Mutating a Minibinder Against a PadR Family Regulator

The target is a bacterial transcriptional regulator of the PadR family.

Target sequence: MGDAPLSTPVFQILLSLADADLHGYAIIQDVAARTDGDVRLTASTLYAAVKRLLDADWIEELAPRERPPDDDARRRYYRLTPSGRRAVRTEARRLERLTAMARAKRVLPPLRPGDT

Starting binder sequence: EDLQALFDAMNPEEAEDFFEFLIDVLRSALDNIESGAATGAEISDYRRDLAFFIRAKAFYREYRRRNQ

Predicted complex (target, then binder):
Amino acid sequence: MGDAPLSTPVFQILLSLADADLHGYAIIQDVAARTDGDVRLTASTLYAAVKRLLDADWIEELAPRERPPDDDARRRYYRLTPSGRRAVRTEARRLERLTAMARAKRVLPPLRPGDT
Amino acid sequence: EDLQALFDAMNPEEAEDFFEFLIDVLRSALDNIESGAATGAEISDYRRDLAFFIRAKAFYREYRRRNQ
């Protein structure tokens, strides 16, 4: 993964896992819902990203006995590791800094006191 | 026919994992149909794709067994 900015699929997947352990389709649904359909992952795109994230130890797959009890016991679930949580936090801070630059350059309107 | 060419091109260690991943996603999508998210045409496409990849996985296991 390195120190480059995270791709949109990678950032969104990690963000979906920040507050829940999810199976693949649930990740696709969560990303689409949070982005109002602007980011719709295909199953193939998700697979490639998940493999990379597993190899990087940023996410891990739950063992069958760790899966939610109401699942059919066949779905693969993923969770964020401490390393993955650090990675998404680092990217979130980078994006926050870029937004501040956009405001300083008047690409975005200034924040009002108390709006934030 | 087309499956044979596909199987020859795949990394054996990842092929079955890829099929299992796709099957899992497609099955979950069909289970979610009752939410009203999918159209009848989309439902048919999901079912067709699911059936295809279930068959592909079974054929790939046989292909591997014969070629070991």

All structures here are predicted, and every statement about binding is computed from their interfaces rather than measured.

The first candidate carries the binder mutations Glu14→Lys and Phe18→Tyr, and what it does to predicted binding, relative to the parent sequence (the best design so far), is essentially nothing. Both positions lie in the binder's second helix, beside the target's Tyr47. Lys14 only grazes that ring, as Glu14 does, while Tyr18 keeps the aromatic contact and adds a hydrogen bond to the target's Ser44. An extra hydrogen bond need not bring a gain, since polar groups give up bonds to water to form it. The parent sequence stays.

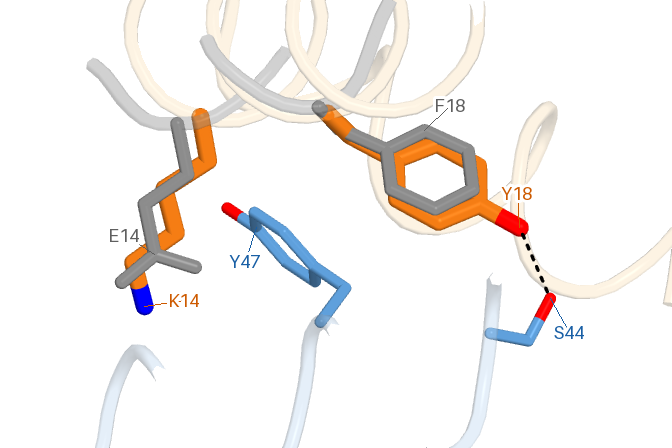
Phe18→Tyr and Glu14→Lys beside target Ser44 and Tyr47, with old side chains gray, new ones orange and target residues blue. The close-ups each come from a single predicted structure, whose polar contacts are dashed; the discussion ignores those that don't recur across predictions.

Under Asp17→Asn and Phe18→Leu, predicted affinity for the target goes down. In the parent sequence, Asp17 rests against the target's Tyr47, hydrogen bonds to it and forms a salt bridge with the target's Arg76. Asparagine has a similar shape but no charge, and leucine lacks the ring that Phe18 lays against Tyr47. Either loss could matter, but the candidate cannot be placed reliably on the target, so its own contacts are unknown.

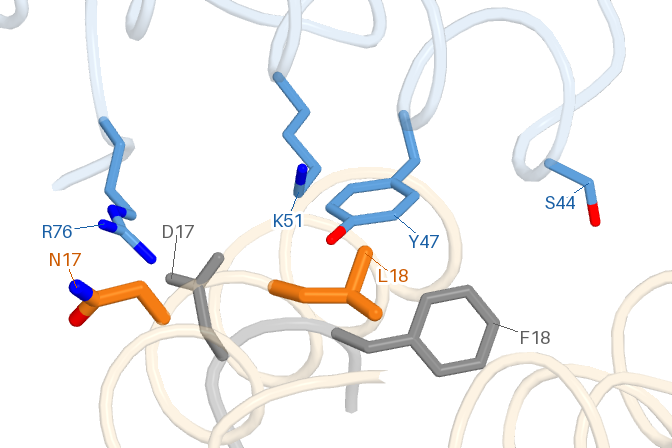
Asp17→Asn and Phe18→Leu with target Ser44, Tyr47, Lys51 and Arg76.

Phe18→His with Ala29→Tyr may render the binder less potent than the parent sequence, according to the prediction. Histidine offers the target's Tyr47 a smaller, more polar ring. Further along the helix, the binder's Ala29 meets the target's Tyr25 with just a methyl group, and a tyrosine may not fit there. The modelled placement is too uncertain to tell these explanations apart.

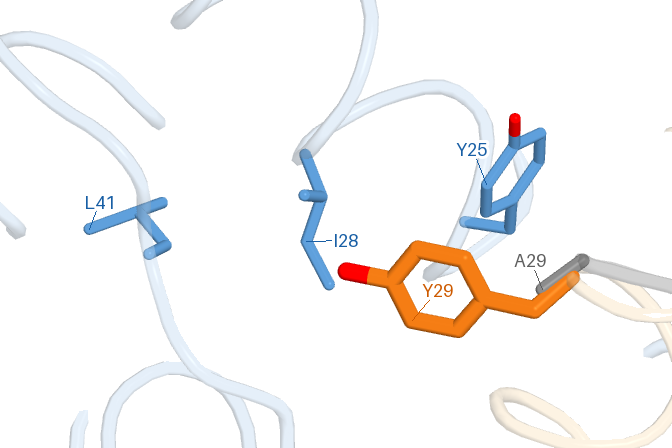
Ala29→Tyr near target Tyr25, Ile28 and Leu41.

For the candidate with Phe21→Tyr and Asn32→Ser, predicted affinity versus the parent sequence is far lower. The binder's Phe21 sits among the target's Leu46, Tyr47, Val50 and Tyr78, a largely hydrophobic pocket where an added hydroxyl may find neither room nor a partner. Serine also shortens the side chain with which the binder's Asn32 reaches the target's Tyr25. No dependable model of the complex emerges, so both explanations are inferences.

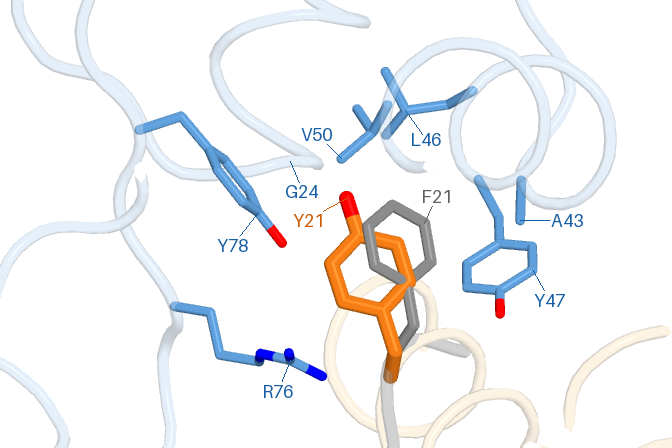
Phe21→Tyr among target Leu46, Tyr47, Val50 and Tyr78.

Where Glu20→Ala and Phe21→Tyr are made, the binder's predicted affinity drops steeply. The binding geometry is again uncertain, but the binder's Glu20 only brushes the target's Arg76 in the parent sequence and appears to have little to lose. Tyr21 has now accompanied a large loss with two different partner mutations, which suggests that the pocket is sensitive to even one added oxygen.

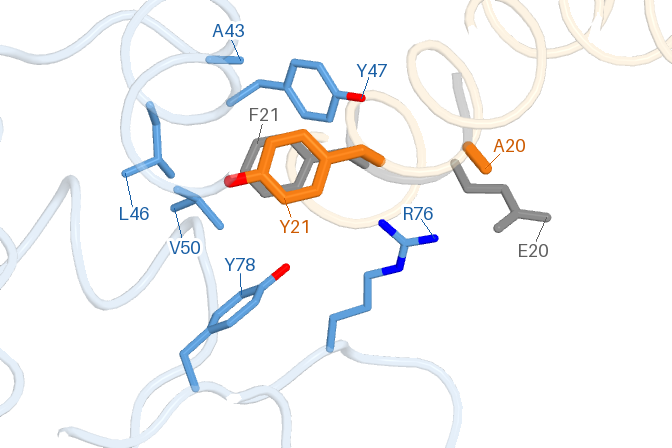
Phe21→Tyr and Glu20→Ala, laid onto the parent's pose, with target Leu46, Tyr47, Val50, Arg76 and Tyr78.

With Phe21→Leu and Ser28→Phe, the candidate's modelled affinity is seemingly far below that of the parent sequence. Leucine is hydrophobic, but it cannot reproduce the broad, flat surface of a phenyl ring. The binder's Ser28 lies against the target's Tyr25 and hydrogen bonds to the target's Arg75, and phenylalanine replaces that hydroxyl with bulk. Without a trustworthy structure, the loss cannot be divided between them.

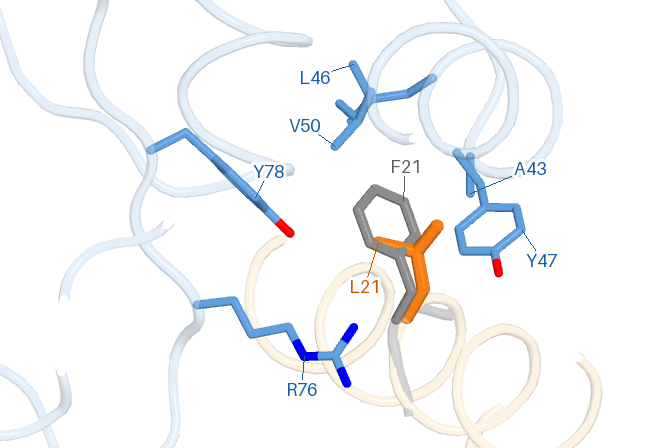
Phe21→Leu, laid onto the parent's pose, among target Leu46, Tyr47, Val50 and Tyr78.

What the Asp24→Pro, Ser28→Tyr candidate does to predicted binding is reduce it sharply. In the parent sequence, Asp24 contacts the target's Arg75 and hydrogen bonds to the backbone of the target's Arg76. Proline cannot make that side-chain bond and, lacking an amide hydrogen, tends to bend or break a helix. Tyrosine may also crowd the space that suits the binder's small Ser28. The prediction does not settle on a binding mode.

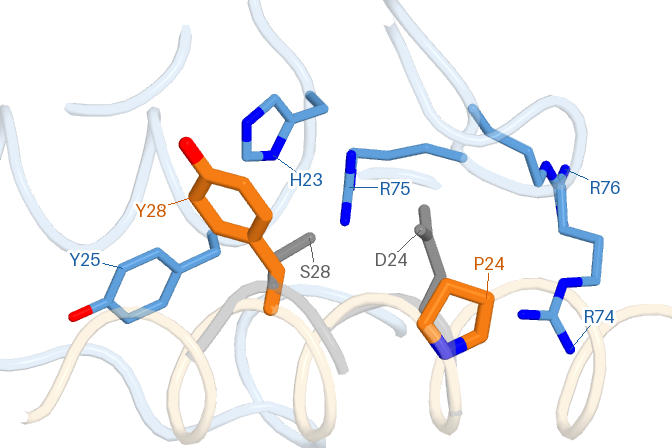
Ser28→Tyr and Asp24→Pro near target Tyr25, Arg75 and Arg76.

Under Asp17→Ile and Asp31→Glu, computed affinity goes down. Both binder aspartates form salt bridges, Asp17 with the target's Arg76 and Asp31 with the target's Arg75. Glutamate keeps the charge at a slightly longer reach, whereas isoleucine can neither pair with arginine nor hydrogen bond to the target's Tyr47. Position 17 is therefore the likelier cause, though the candidate's placement is too doubtful to confirm it.

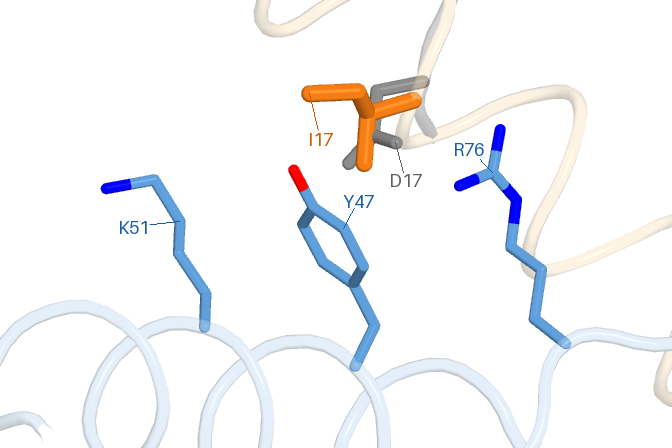
Asp17→Ile beside target Tyr47, Lys51 and Arg76.

Phe21→Lys with Ala29→Phe may render the binder far less potent than the parent sequence, as modelled. Lysine brings a charge to the pocket around the target's Leu46 and Val50, where shedding its water would be costly. Phenylalanine, like the earlier tyrosine, sets a large ring where the binder's Ala29 meets the target's Tyr25. Neither new side chain can be located with confidence at the interface.

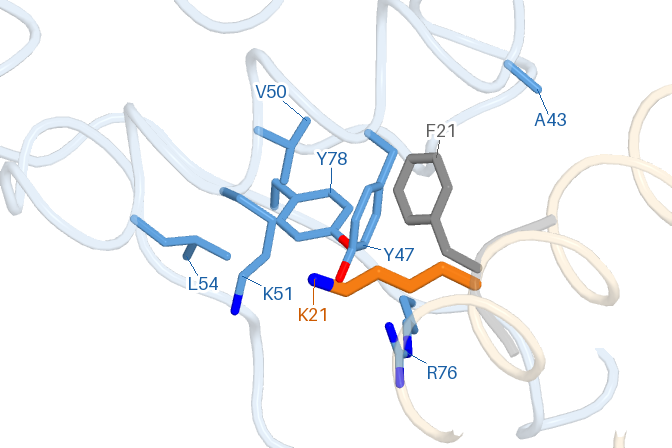
Phe21→Lys, laid onto the parent's pose, near target Tyr47, Val50, Arg76 and Tyr78.

For the candidate with Glu14→Met and Asp17→Thr, predicted affinity versus the parent sequence is lower. Binder position 14 is marginal to the interface and has already accepted lysine in the first candidate. Threonine at 17 can hydrogen bond, but it has no charge to offer the target's Arg76. Although the model of the complex is unreliable, the result again suggests a need for the carboxylate.

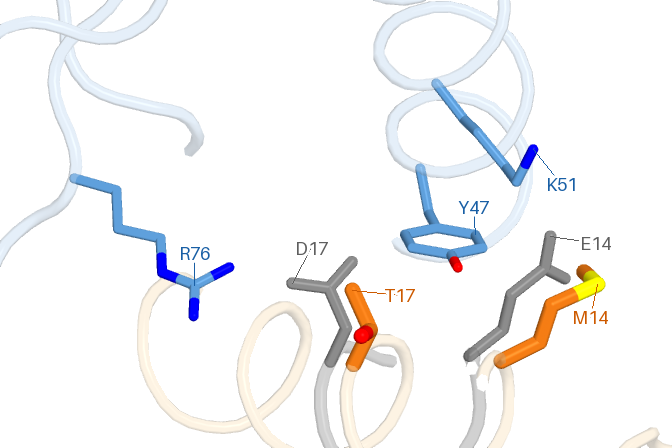
Asp17→Thr and Glu14→Met with target Tyr47, Lys51 and Arg76.

Where Phe21→Ile and Leu22→Phe are made, predicted affinity falls a long way. Isoleucine branches close to the backbone and probably fills the target's pocket less well than phenylalanine. The binder's Leu22 lies against the target's Ala43, and a ring there may be too large. The candidate has no well-defined position on the target, and moving an aromatic group one residue along the helix evidently does not make up for Phe21.

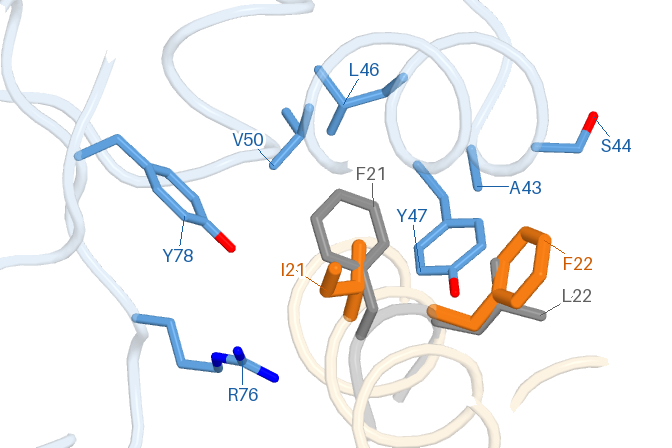
Phe21→Ile and Leu22→Phe with target Ala43, Ser44, Leu46, Tyr47, Val50 and Tyr78.

With Glu14→Ser and Ser28→Leu, modelled affinity is seemingly lower than that of the parent sequence. Since the binder's Glu14 makes so little contact, suspicion falls on position 28. Leucine cannot keep the hydrogen bond to the target's Arg75, and it needs more room beside the target's Tyr25. This reading rests on the parent's contacts, because the candidate's are uncertain.

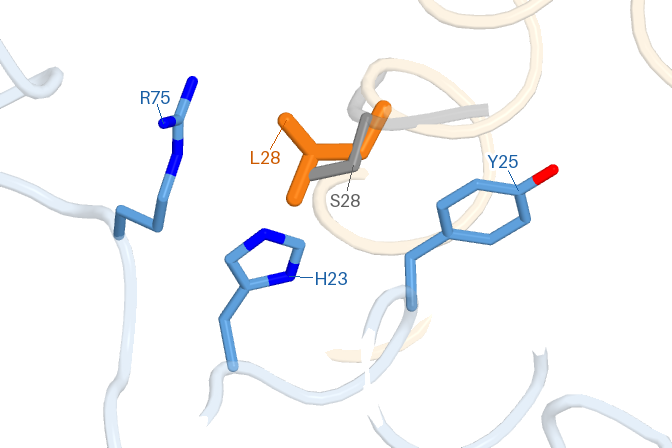
Ser28→Leu near target His23, Tyr25 and Arg75.

What the Asp17→Arg, Ser28→Asp candidate does to predicted binding is reduce it. Arginine at binder position 17 faces the target's Arg76 with a like charge, replacing attraction with probable repulsion. Aspartate at 28 might be expected to suit the target's Arg75, but any benefit is not enough, and the binder's Asp24 and Asp31 already put negative charge nearby. There is no credible bound structure to separate the effects.

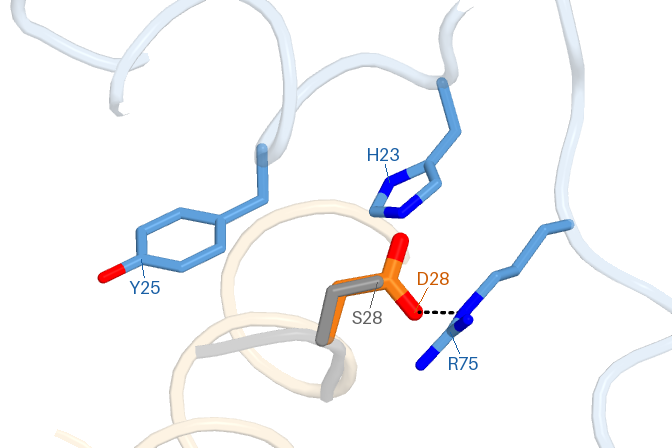
Ser28→Asp near target His23, Tyr25 and Arg75.

Under Glu1→Tyr and Asn32→Tyr, predicted affinity holds steady. Binder position 1 lies in a terminal loop and has no persistent contact with the target in either form. Tyr32 keeps the contact with the target's Tyr25 and extends to the target's Gln29. There appears to be room for a ring here, but the added contact brings no clear gain, and the parent sequence is still the starting design.

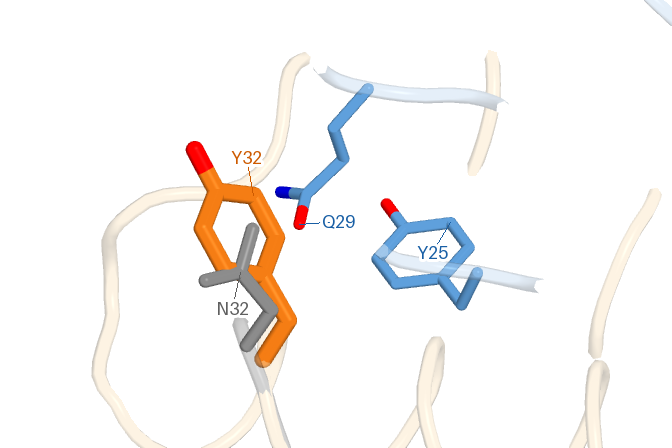
Asn32→Tyr beside target Tyr25 and Gln29.

Glu1→Met with Leu22→Asn may render the binder more potent than the parent sequence, according to the prediction. The binder's Met1 remains out of steady contact with the target. Asn22 keeps leucine's contact with the target's Ala43 and adds a hydrogen bond to the target's Ser44. A compact polar side chain plausibly suits this spot better than a hydrophobic one, although the two mutations are not tested apart. Both are carried forward in the new parent sequence.

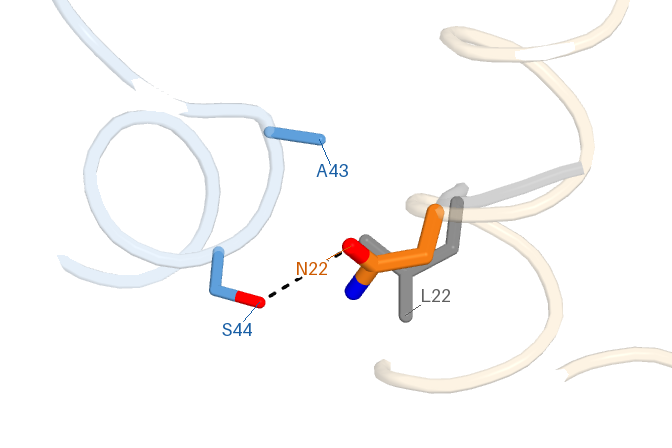
Leu22→Asn beside target Ala43 and Ser44.

For the candidate with Asn22→Asp and Ile54→Arg, predicted affinity versus the parent sequence is far higher. The mutated residues' own contacts do not explain this. The binder's Asp22 loses the hydrogen bond and only skims the target's Ala43, Ser44 and Tyr47, while position 54, in the binder's third helix, has no steady target contact before or after.

The gains appear elsewhere. The binder's Asn32 now hydrogen bonds to the target's Tyr25, and in the third helix Glu42 hydrogen bonds to the target's Gln29 and Asp45 forms a salt bridge with the target's Arg40. The binder's Val25, meanwhile, loses touch with the target's Tyr25. The mutations may shift how the helices sit on the target, but neither can be credited alone. This candidate becomes the parent sequence.

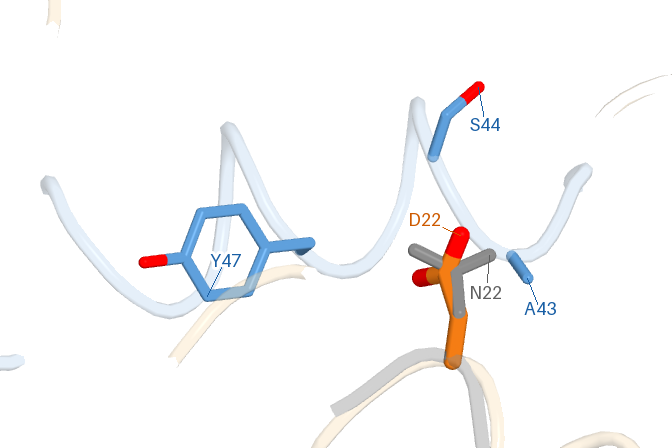
Asn22→Asp near target Ala43, Ser44 and Tyr47.

Where Asp22→Asn and Val25→Leu are made, predicted affinity drops steeply. The restored Asn22 only grazes the target's Ala43 and does not recover its hydrogen bond. The binder's Leu25 meets the target's Ile28, whereas Val25 rests on Ala43. The binder's Glu14 gains a contact with the target's Lys51, but its Phe18 leaves the target's Ser44, Phe21 leaves Tyr78, and Asn32 loses its hydrogen bond to Tyr25. The longer leucine may push the helix out of place, though the loss of Asp22 could also contribute. The parent sequence stays.

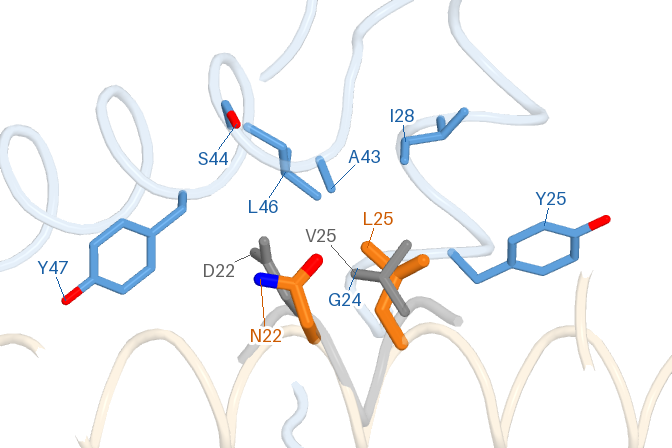
Val25→Leu and Asp22→Asn with target Tyr25, Ile28, Ala43, Ser44 and Tyr47.

With Asp17→Asn and Glu42→Asp, modelled affinity is seemingly far below that of the parent sequence. Asparagine again removes the charge that pairs with the target's Arg76, and aspartate at binder position 42 may be too short to reach the target's Gln29. The complex is not predicted with confidence, so both effects are inferred, and neither mutation is kept.

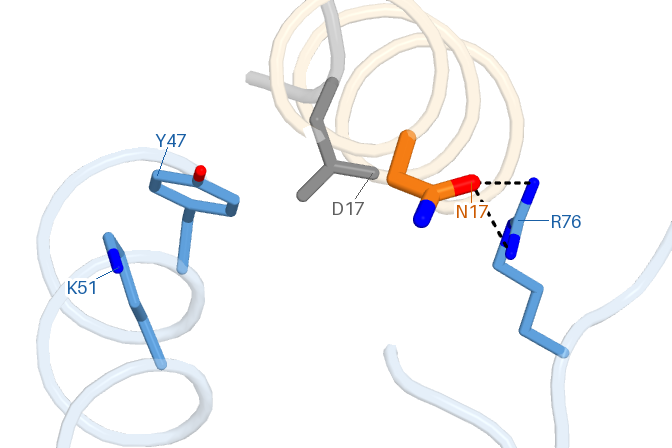
Asp17→Asn beside target Tyr47, Lys51 and Arg76.

The best design overall is thus the candidate made by Asn22→Asp and Ile54→Arg. It differs from the start by Glu1→Met, Leu22→Asp and Ile54→Arg, and it has a confidently modelled interface and far higher predicted affinity.

Final binder sequence: MDLQALFDAMNPEEAEDFFEFDIDVLRSALDNIESGAATGAEISDYRRDLAFFRRAKAFYREYRRRNQ

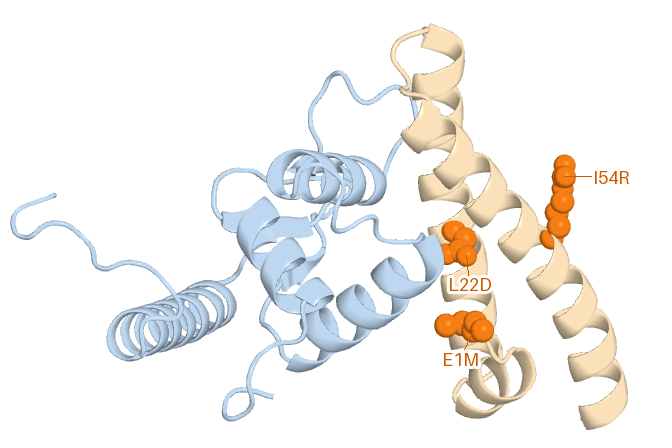
The whole final complex, with the target pale blue, the binder pale orange and the side chains that differ from the start as orange spheres.

Against this target, the predictions favor a helix anchored by phenylalanine at binder position 21, among the target's Leu46, Tyr47, Val50 and Tyr78, and by aspartate at 17, engaging the target's Tyr47 and Arg76. Every candidate that replaces either fares worse, although each also carries a second mutation. The favored helix keeps phenylalanine or tyrosine at 18 against the target's Tyr47, and aspartates at 24 and 31 for the target's Arg76 backbone and Arg75 side chain. It has small residues at 25, 28 and 29, facing the target's Ala43 and Tyr25, with Ser28 also bonding to Arg75 and Asn32 to Tyr25.

The predictions also favor a compact polar residue at binder position 22, best as aspartate together with Arg54. In that design the third helix broadens the interface: Glu42 and Asp45 pair with the target's Gln29 and Arg40, while Arg48, Asp49 and Phe52 cover the target's Thr42 to Ser44. Binder positions 1 and 14 appear to matter little. The changes to avoid, on these predictions, are a polar or aliphatic replacement at 21, loss of the negative charge at 17, added bulk at 25, 28 or 29, and proline within the binding helix.